Designing a minibinder for a DUF4265 domain-containing protein

The target is a DUF4265 domain-containing protein from Actinomycetes.

Target sequence: MLRAAVDDVGPGESFEQLWTRRVGDDLFEICCIPFFAYDLALGDVVRADSESGFVIRSVARRSGNGVARVAIVRSEDVEAVHSRLHDLIARTEYLCEWFAPGYVAIDLEPGRSHDELFEELGWLGDAVEVERILI

Starting binder sequence: GEKFYLVEVFPVSKRDGYYKVSLILQNEKGEIFYVVSWVDESDADDDTVEVDFDGQTFTIELR

Co-folded model of the target and the binder:
């Protein structure tokens, strides 16, 4: 388990705990889809050590994967939008992880077009906020 | 170790024999931690699941 810094808060620090596996001396492979940490993706190999409290210091090798993060912003119908998102992601054959019923992270594999996914996400309109992180 | 406080727990879900538990924790310095844990169903009680984080255990209601 490593801690990844999250850059979206004021003067206080925030961290996301990431599942990892050790692949070398001070080298760890990310085994989950990051929800909050910037510039990290499934399969990235990162550097961390005990001197930093196992906070990720840098990326040693990129996997080539990206991340899409989708938040449901209209709270009055989270269940219905969640179901539409779930079905959309499954139909387009993407790996995803849900942090909460209203927040999902989608793994963007290298070597395939993601145009269909983002077109379908666009049909949800202002019910969602979509962030695409290209690595 | 470091002392953590539970700020928020999200609805627990179940997949492939595991409970997925998402938490927001805060330490004594006010730093925020986003945590997702997968707990084997066989290790849970009928009404609760225990999530271990950094040597500390949090008991989360399943219902």
């Amino acid at each position: 388990m490593l801690r990844a810094a999250v850059d979206d808060v004021g003067p206080g620090e925030s961290f996301e705990q990431l599942w990892t596996r050790r692949v070398g001396d001070d080298l760890f492979e990310i085994c989950c889809i990051p929800f909050f940490a910037y510039d990290l993706a499934l399969g990235d190999v990162v550097r961390a050590d005990s001197e930093s409290g196992f906070v990720i210091r840098s990326v040693a090798r990129r996997s080539g994967n990206g991340v899409a993060r989708v938040a449901i912003v209209r709270s009055e119908d989270v269940e219905a939008v969640h179901s539409r998102l779930h079905d959309l992601i499954a139909r387009t054959e993407y790996l995803c992880e849900w942090f909460a019923p209203g927040y999902v992270a989608i793994d963007l594999e290298p070597g395939r077009s993601h145009d269909e996914l983002f077109e379908e996400l666009g049909w949800l309109g202002d019910a969602v906020e979509v962030e695409r992180i290209l690595i | 170790g470091e002392k953590f406080y539970l700020v928020e727990v999200f609805p627990v879900s179940k997949r492939d024999g595991y409970y997925k538990v998402s938490l927001i924790l805060q330490n004594e310095k006010g730093e925020i931690f986003y945590v997702v844990s997968w707990v084997d169903e066989s290790d849970a009680d009928d009404d609760t699941v225990e999530v271990d984080f950094d040597g500390q255990t949090f008991t989360i209601e399943l219902r």

All structures and outcomes described here are computed predictions, and none comes from an experiment.

1. What does E31Q do at a binder strand position where glutamate lies against the target's E13 and F15? The replacement is predicted to strengthen binding, and this variant becomes the running best. Q31 keeps the F15 contact and hydrogen bonds to E13, probably benefiting from the removal of a negative charge beside another.

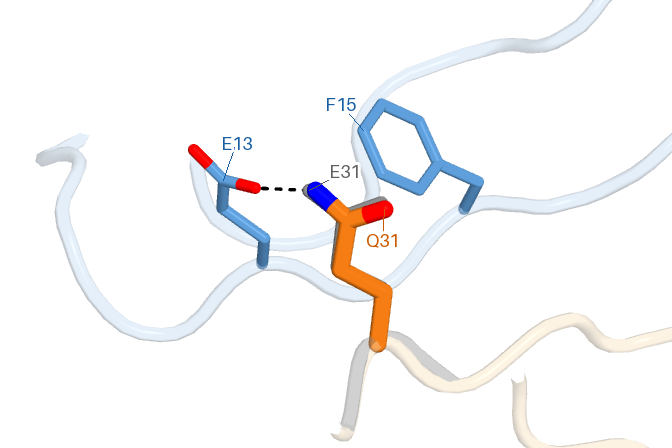
E31Q beside target E13 and F15, with the old side chain gray, the new one orange and target residues blue. The close-ups each come from a single predicted structure, whose polar contacts are dashed; the description keeps to bonds found in a majority of the models.

2. Binder P11 touches target P101, Q31 meets E13 and F15, and F33 rests on R3 and F15. How do P11A, Q31N and F33L fare together? They bring a large predicted loss, with no reliable bound arrangement. All three side chains shrink and may no longer reach their partners, though none can be singled out.

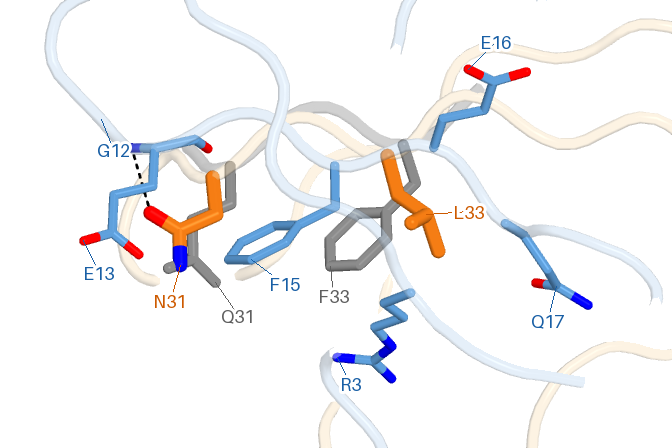
F33L and Q31N near target R3, E13 and F15.

3. Does L62I matter, in a binder loop with no lasting target contact? Predicted binding is essentially unchanged, and the running best keeps leucine. The isoleucine also stays clear of the target.

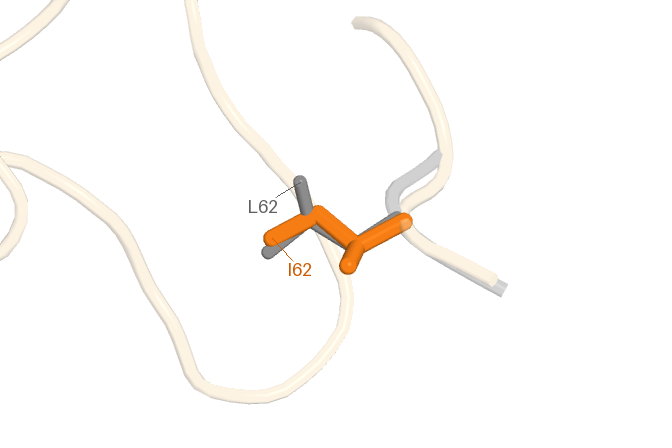
L62I, with no target residue near enough to draw.

4. What follows from L23K, F33Q and F53K, where the binder grazes target F99, rests on R3 and F15, and touches Q17, respectively? The variant is a far poorer predicted binder and has no dependable placement. Exchanging three hydrophobic strand residues for polar ones could disrupt the interface, the binder's fold or both.

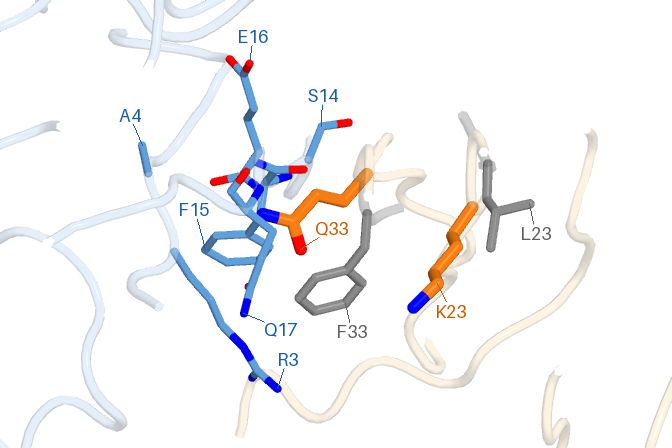
F33Q and L23K laid onto the earlier pose, near target R3, F15 and Q17.

5. Binder F10 lies against target F99 and A100, S22 touches F99 and hydrogen bonds to its backbone, and Q31 meets E13 and F15. What about F10V, S22L and Q31H? Together they are expected to reduce affinity sharply, and the binding mode becomes uncertain. Losing the ring at 10 or the hydroxyl at 22 could be responsible, as could the histidine.

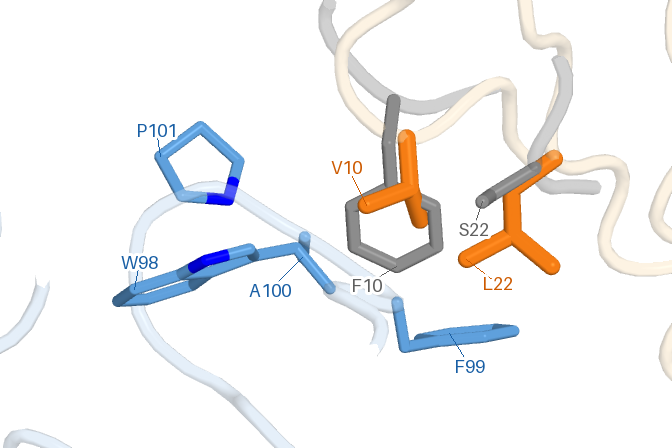
S22L and F10V laid onto the earlier pose, near target F99 and A100.

6. Binder loop residue D54 forms a salt bridge with target R3, so what does the longer side chain of D54E do? It makes little predicted difference and is not adopted here. E54 forms the same bridge, suggesting that either acid can reach the arginine.

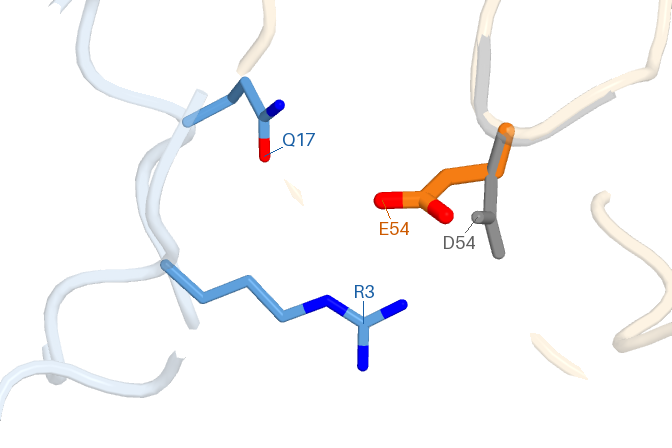
D54E near target R3 and Q17.

7. How does the binder respond to F10Y, W38Y and D54E, when F10 touches target F99 and A100, W38 has no regular partner and D54 pairs with R3? The result is a predicted gain, and all three enter the running best. Y10 and E54 retain the old contacts, while Y38 lies against target W19 and E97 and hydrogen bonds to E97. Binder R15 now forms a salt bridge with E97, and binder K20 also leans on it. This cluster plausibly helps, although the gain belongs to the replacements as a group.

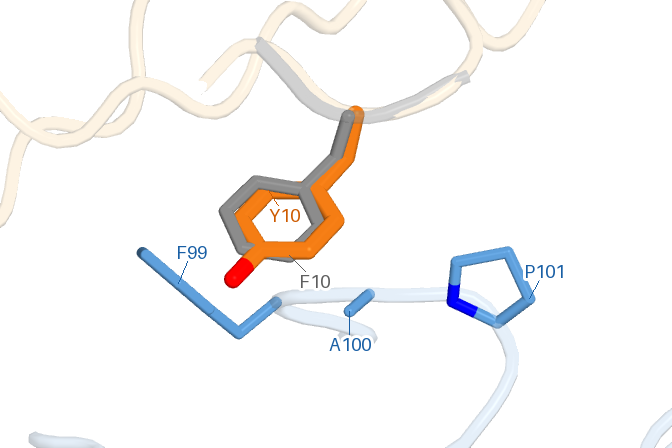
F10Y beside target F99, A100 and P101.

8. What comes of adding a positive charge with Q26K, at a binder strand position without steady target contact? Expected affinity stays about level, so glutamine remains. The lysine finds no partner on the target either.

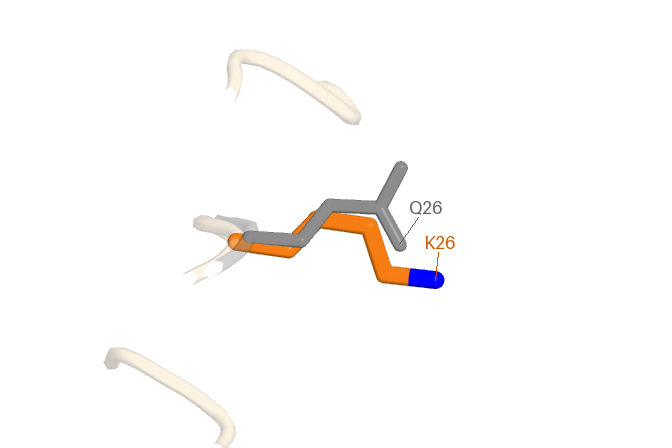
Q26K, with no target residue within drawing range.

9. Binder V12 has no regular partner, L23 brushes target F99, and Y34 touches V6, E16, F36 and F99 while pairing its backbone with F15 and Q17. What do V12F, L23M and Y34F yield? They are predicted to destabilize the complex. F34 keeps those contacts and, like binder I32, reaches target V9. However, I32 loses its backbone bond to target E13, and binder Q31 and K20 slip off F15 and E97. These shifts may outweigh the added packing.

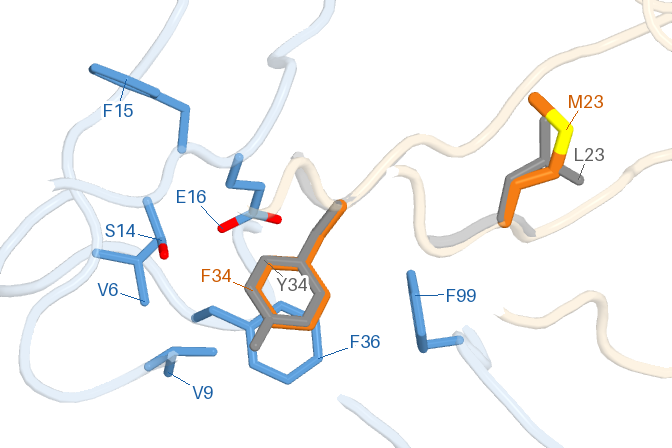
Y34F and L23M near target V6, V9, F36 and F99.

10. What happens with K20N, S22F and Y38K, given that binder K20 meets target E97 and the W98 backbone, S22 bonds to the F99 backbone, and Y38 engages W19 and E97? A large predicted loss follows, without a trustworthy bound structure. Phenylalanine may crowd the serine's site, but the other replacements also alter interface residues, so the cause is unresolved.

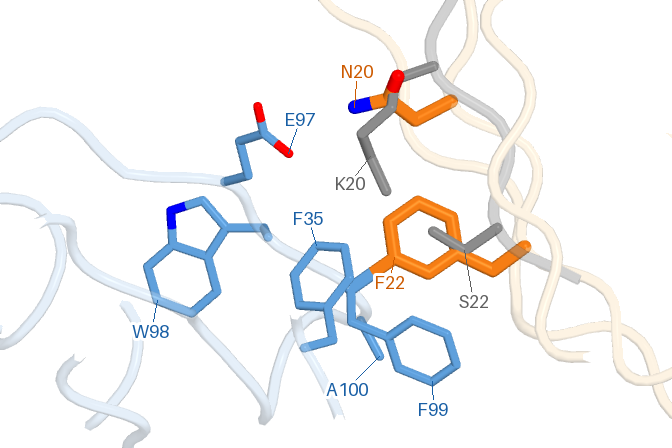
S22F and K20N near target E97, W98 and F99.

11. Binder strand residue S37 only skims target W19; what is the effect of S37G? It is predicted to weaken binding. Glycine makes no lasting contact, but so faint a touch hardly explains the result. Its flexibility may loosen the strand between binder V36 and Y38, which both engage W19.

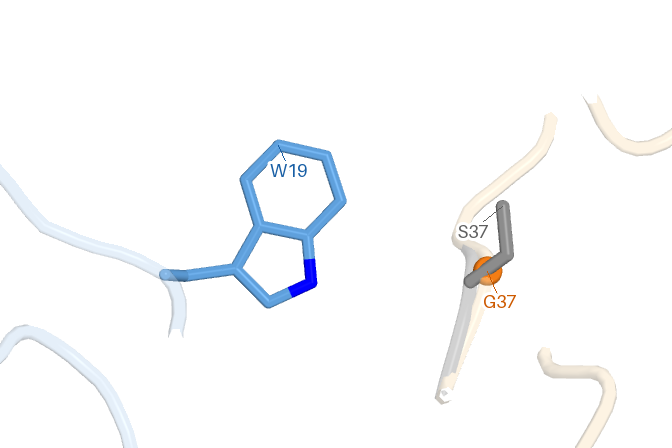
S37G beside target W19.

12. Binder Y38 rests on target W19 and E97 and hydrogen bonds to E97. How does Y38F compare? This variant is a poorer predicted binder. The ring still meets W19, but both interactions with E97 disappear. Since only the hydroxyl is removed, its bond to the carboxylate probably contributes.

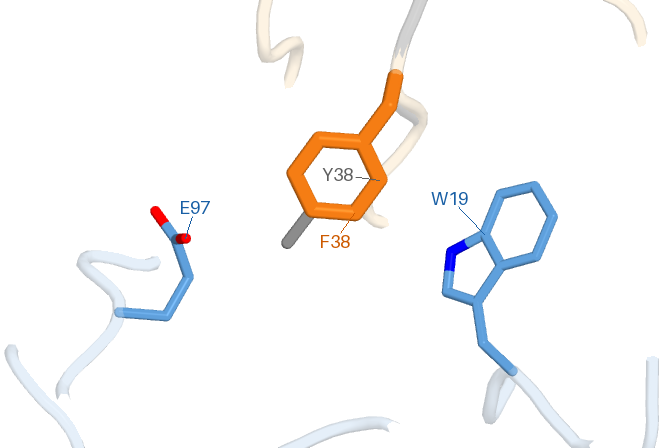
Y38F beside target W19 and E97.

13. Binder V12 and D45 sit in loops without steady target contacts, while Y34 lies among target V6, E16, F36 and F99. What do V12F, Y34F and D45S do together? They are expected to reduce affinity greatly. F34 keeps its backbone pairing but loses V6, and the loop residues remain unengaged. The contacts do not explain a drop this large. V12F and Y34F also appear in variant 9, so their effects cannot be separated.

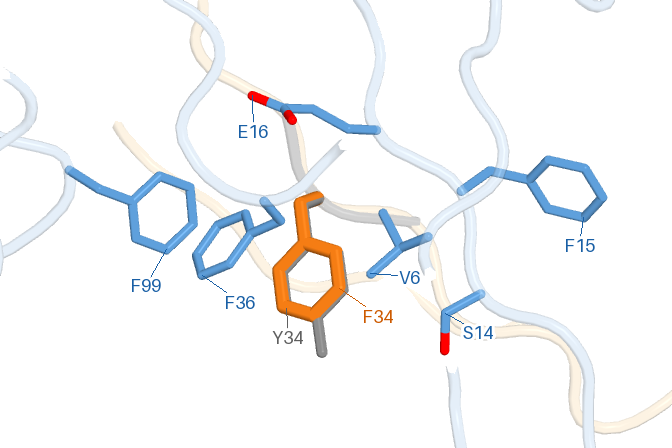
Y34F near target V6, E16, F36 and F99.

14. Where do K20E, L23I and F33M lead, with binder K20 on target E97 and W98, L23 grazing F99, and F33 on R3 and F15? They are predicted to destabilize the complex severely. M33 keeps its partners and adds E16, but I23 leaves F99, E20 only brushes W98, and binder R15 loses its bridge to E97. Placing an acid near E97 is one likely cause.

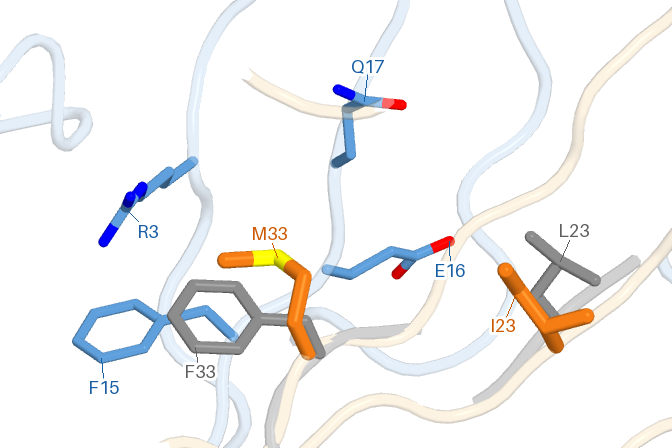
F33M and L23I near target R3, F15 and E16.

15. Binder R15 and Y38 both engage target E97, and Q31 touches F15. What is the outcome of R15E, Q31E and Y38F? The variant is a much poorer predicted binder. E15, F38 and binder K20 all lack contact with E97, while E31 again sits by the like charge of target E13. Variants 1 and 12 suggest that two of these replacements are costly individually, and the broken salt bridge may add to that.

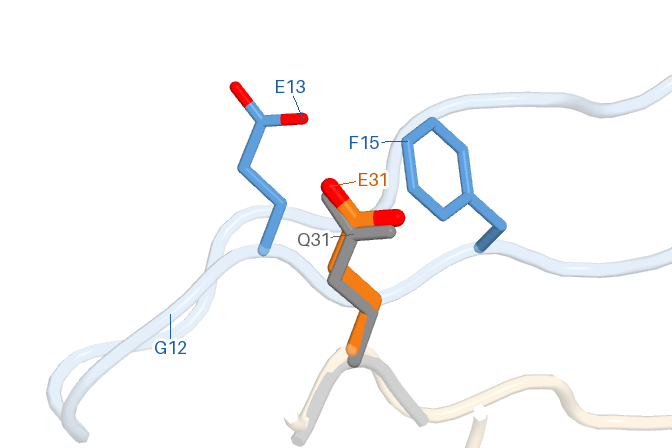
Q31E beside target E13 and F15.

16. What does K20H do by itself, where the binder's lysine leans on target E97 and bonds to the W98 backbone? It is predicted to weaken binding greatly. Histidine keeps that bond and touches F99, and binder V35 reaches target Q17. Yet position 20 and binder R15 lose E97, and Y38 loses its packing on W19. Lysine's length and charge seem to help organize this patch.

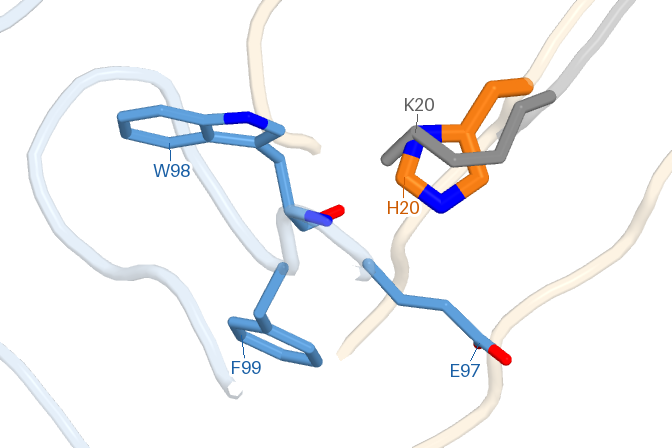
K20H beside target E97, W98 and F99.

17. Binder Y10 lies against target F99 and A100, so how does Y10L fare? The predicted loss is large. Leucine touches the same residues, so the contacts alone give no explanation. A flat aromatic ring may fit this surface better, consistent with the poor showing of the valine-containing variant 5.

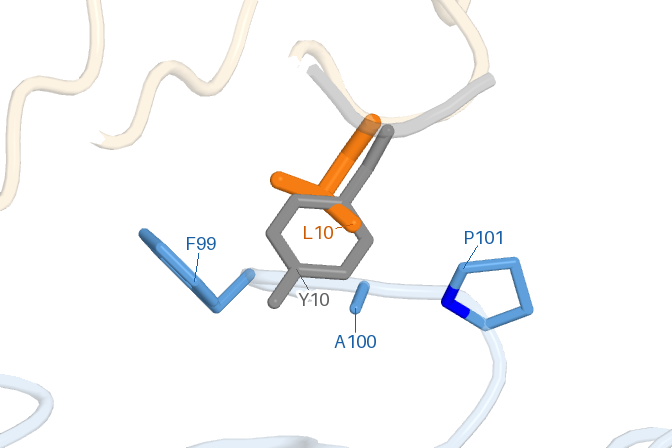
Y10L beside target F99, A100 and P101.

18. Binder R15 pairs with target E97, K20 meets E97 and W98, and L23 skims F99. What results from R15Y, K20I and L23I? Expected affinity falls steeply. Y15 and I23 have no steady partners, and I20 hardly reaches W98. Binder Y34 also loses target F99, while V36 and Y38 lose interactions with W19. Removing both positive charges near E97 may unsettle the wider interface.

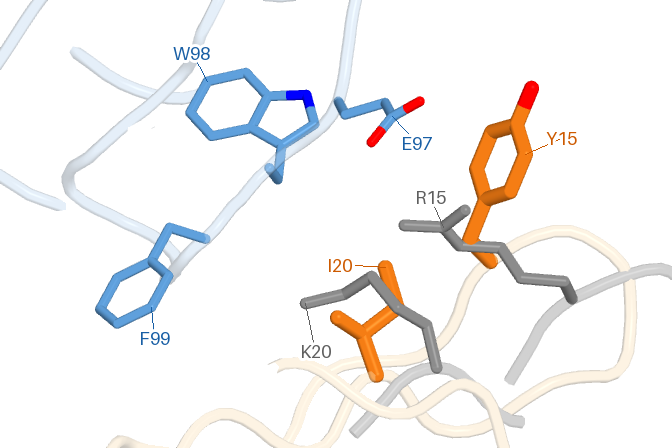
K20I and R15Y near target E97, W98 and F99.

The best design overall is variant 7, which carries F10Y, E31Q, W38Y and D54E and is a far better predicted binder than the start.

Final binder sequence: GEKFYLVEVYPVSKRDGYYKVSLILQNEKGQIFYVVSYVDESDADDDTVEVDFEGQTFTIELR

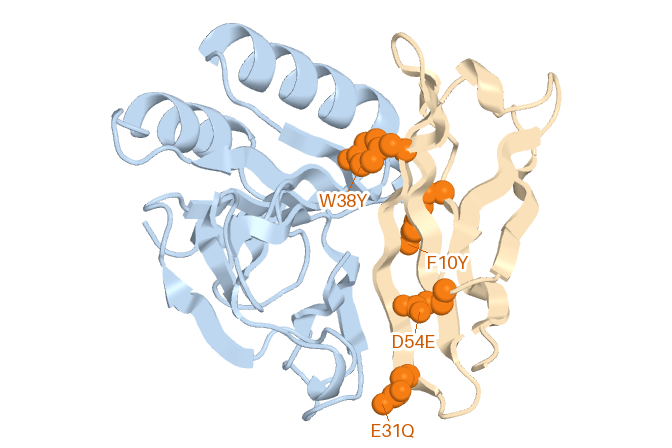
The final complex, with the target pale blue, the binder pale orange and side chains that differ from the start as orange spheres.

The predictions favor a binder strand whose I32, Y34 and V36 make backbone hydrogen bonds with target E13, F15, Q17 and W19. Around it, they favor an aromatic ring at binder position 10 against target F99 and A100, and neutral glutamine at 31 near E13. Target E97 appears best served by binder K20, the hydroxyl of Y38 and the positive charge of R15. Either acid at binder position 54 suits target R3. Binder S22, F33, Y34 and F53 also line the interface and seem worth keeping, though they are changed only in combinations.

The predictions disfavor acids facing target E13 or E97, and in the binder they disfavor leucine at 10, histidine at 20, glycine at 37 and phenylalanine at 38.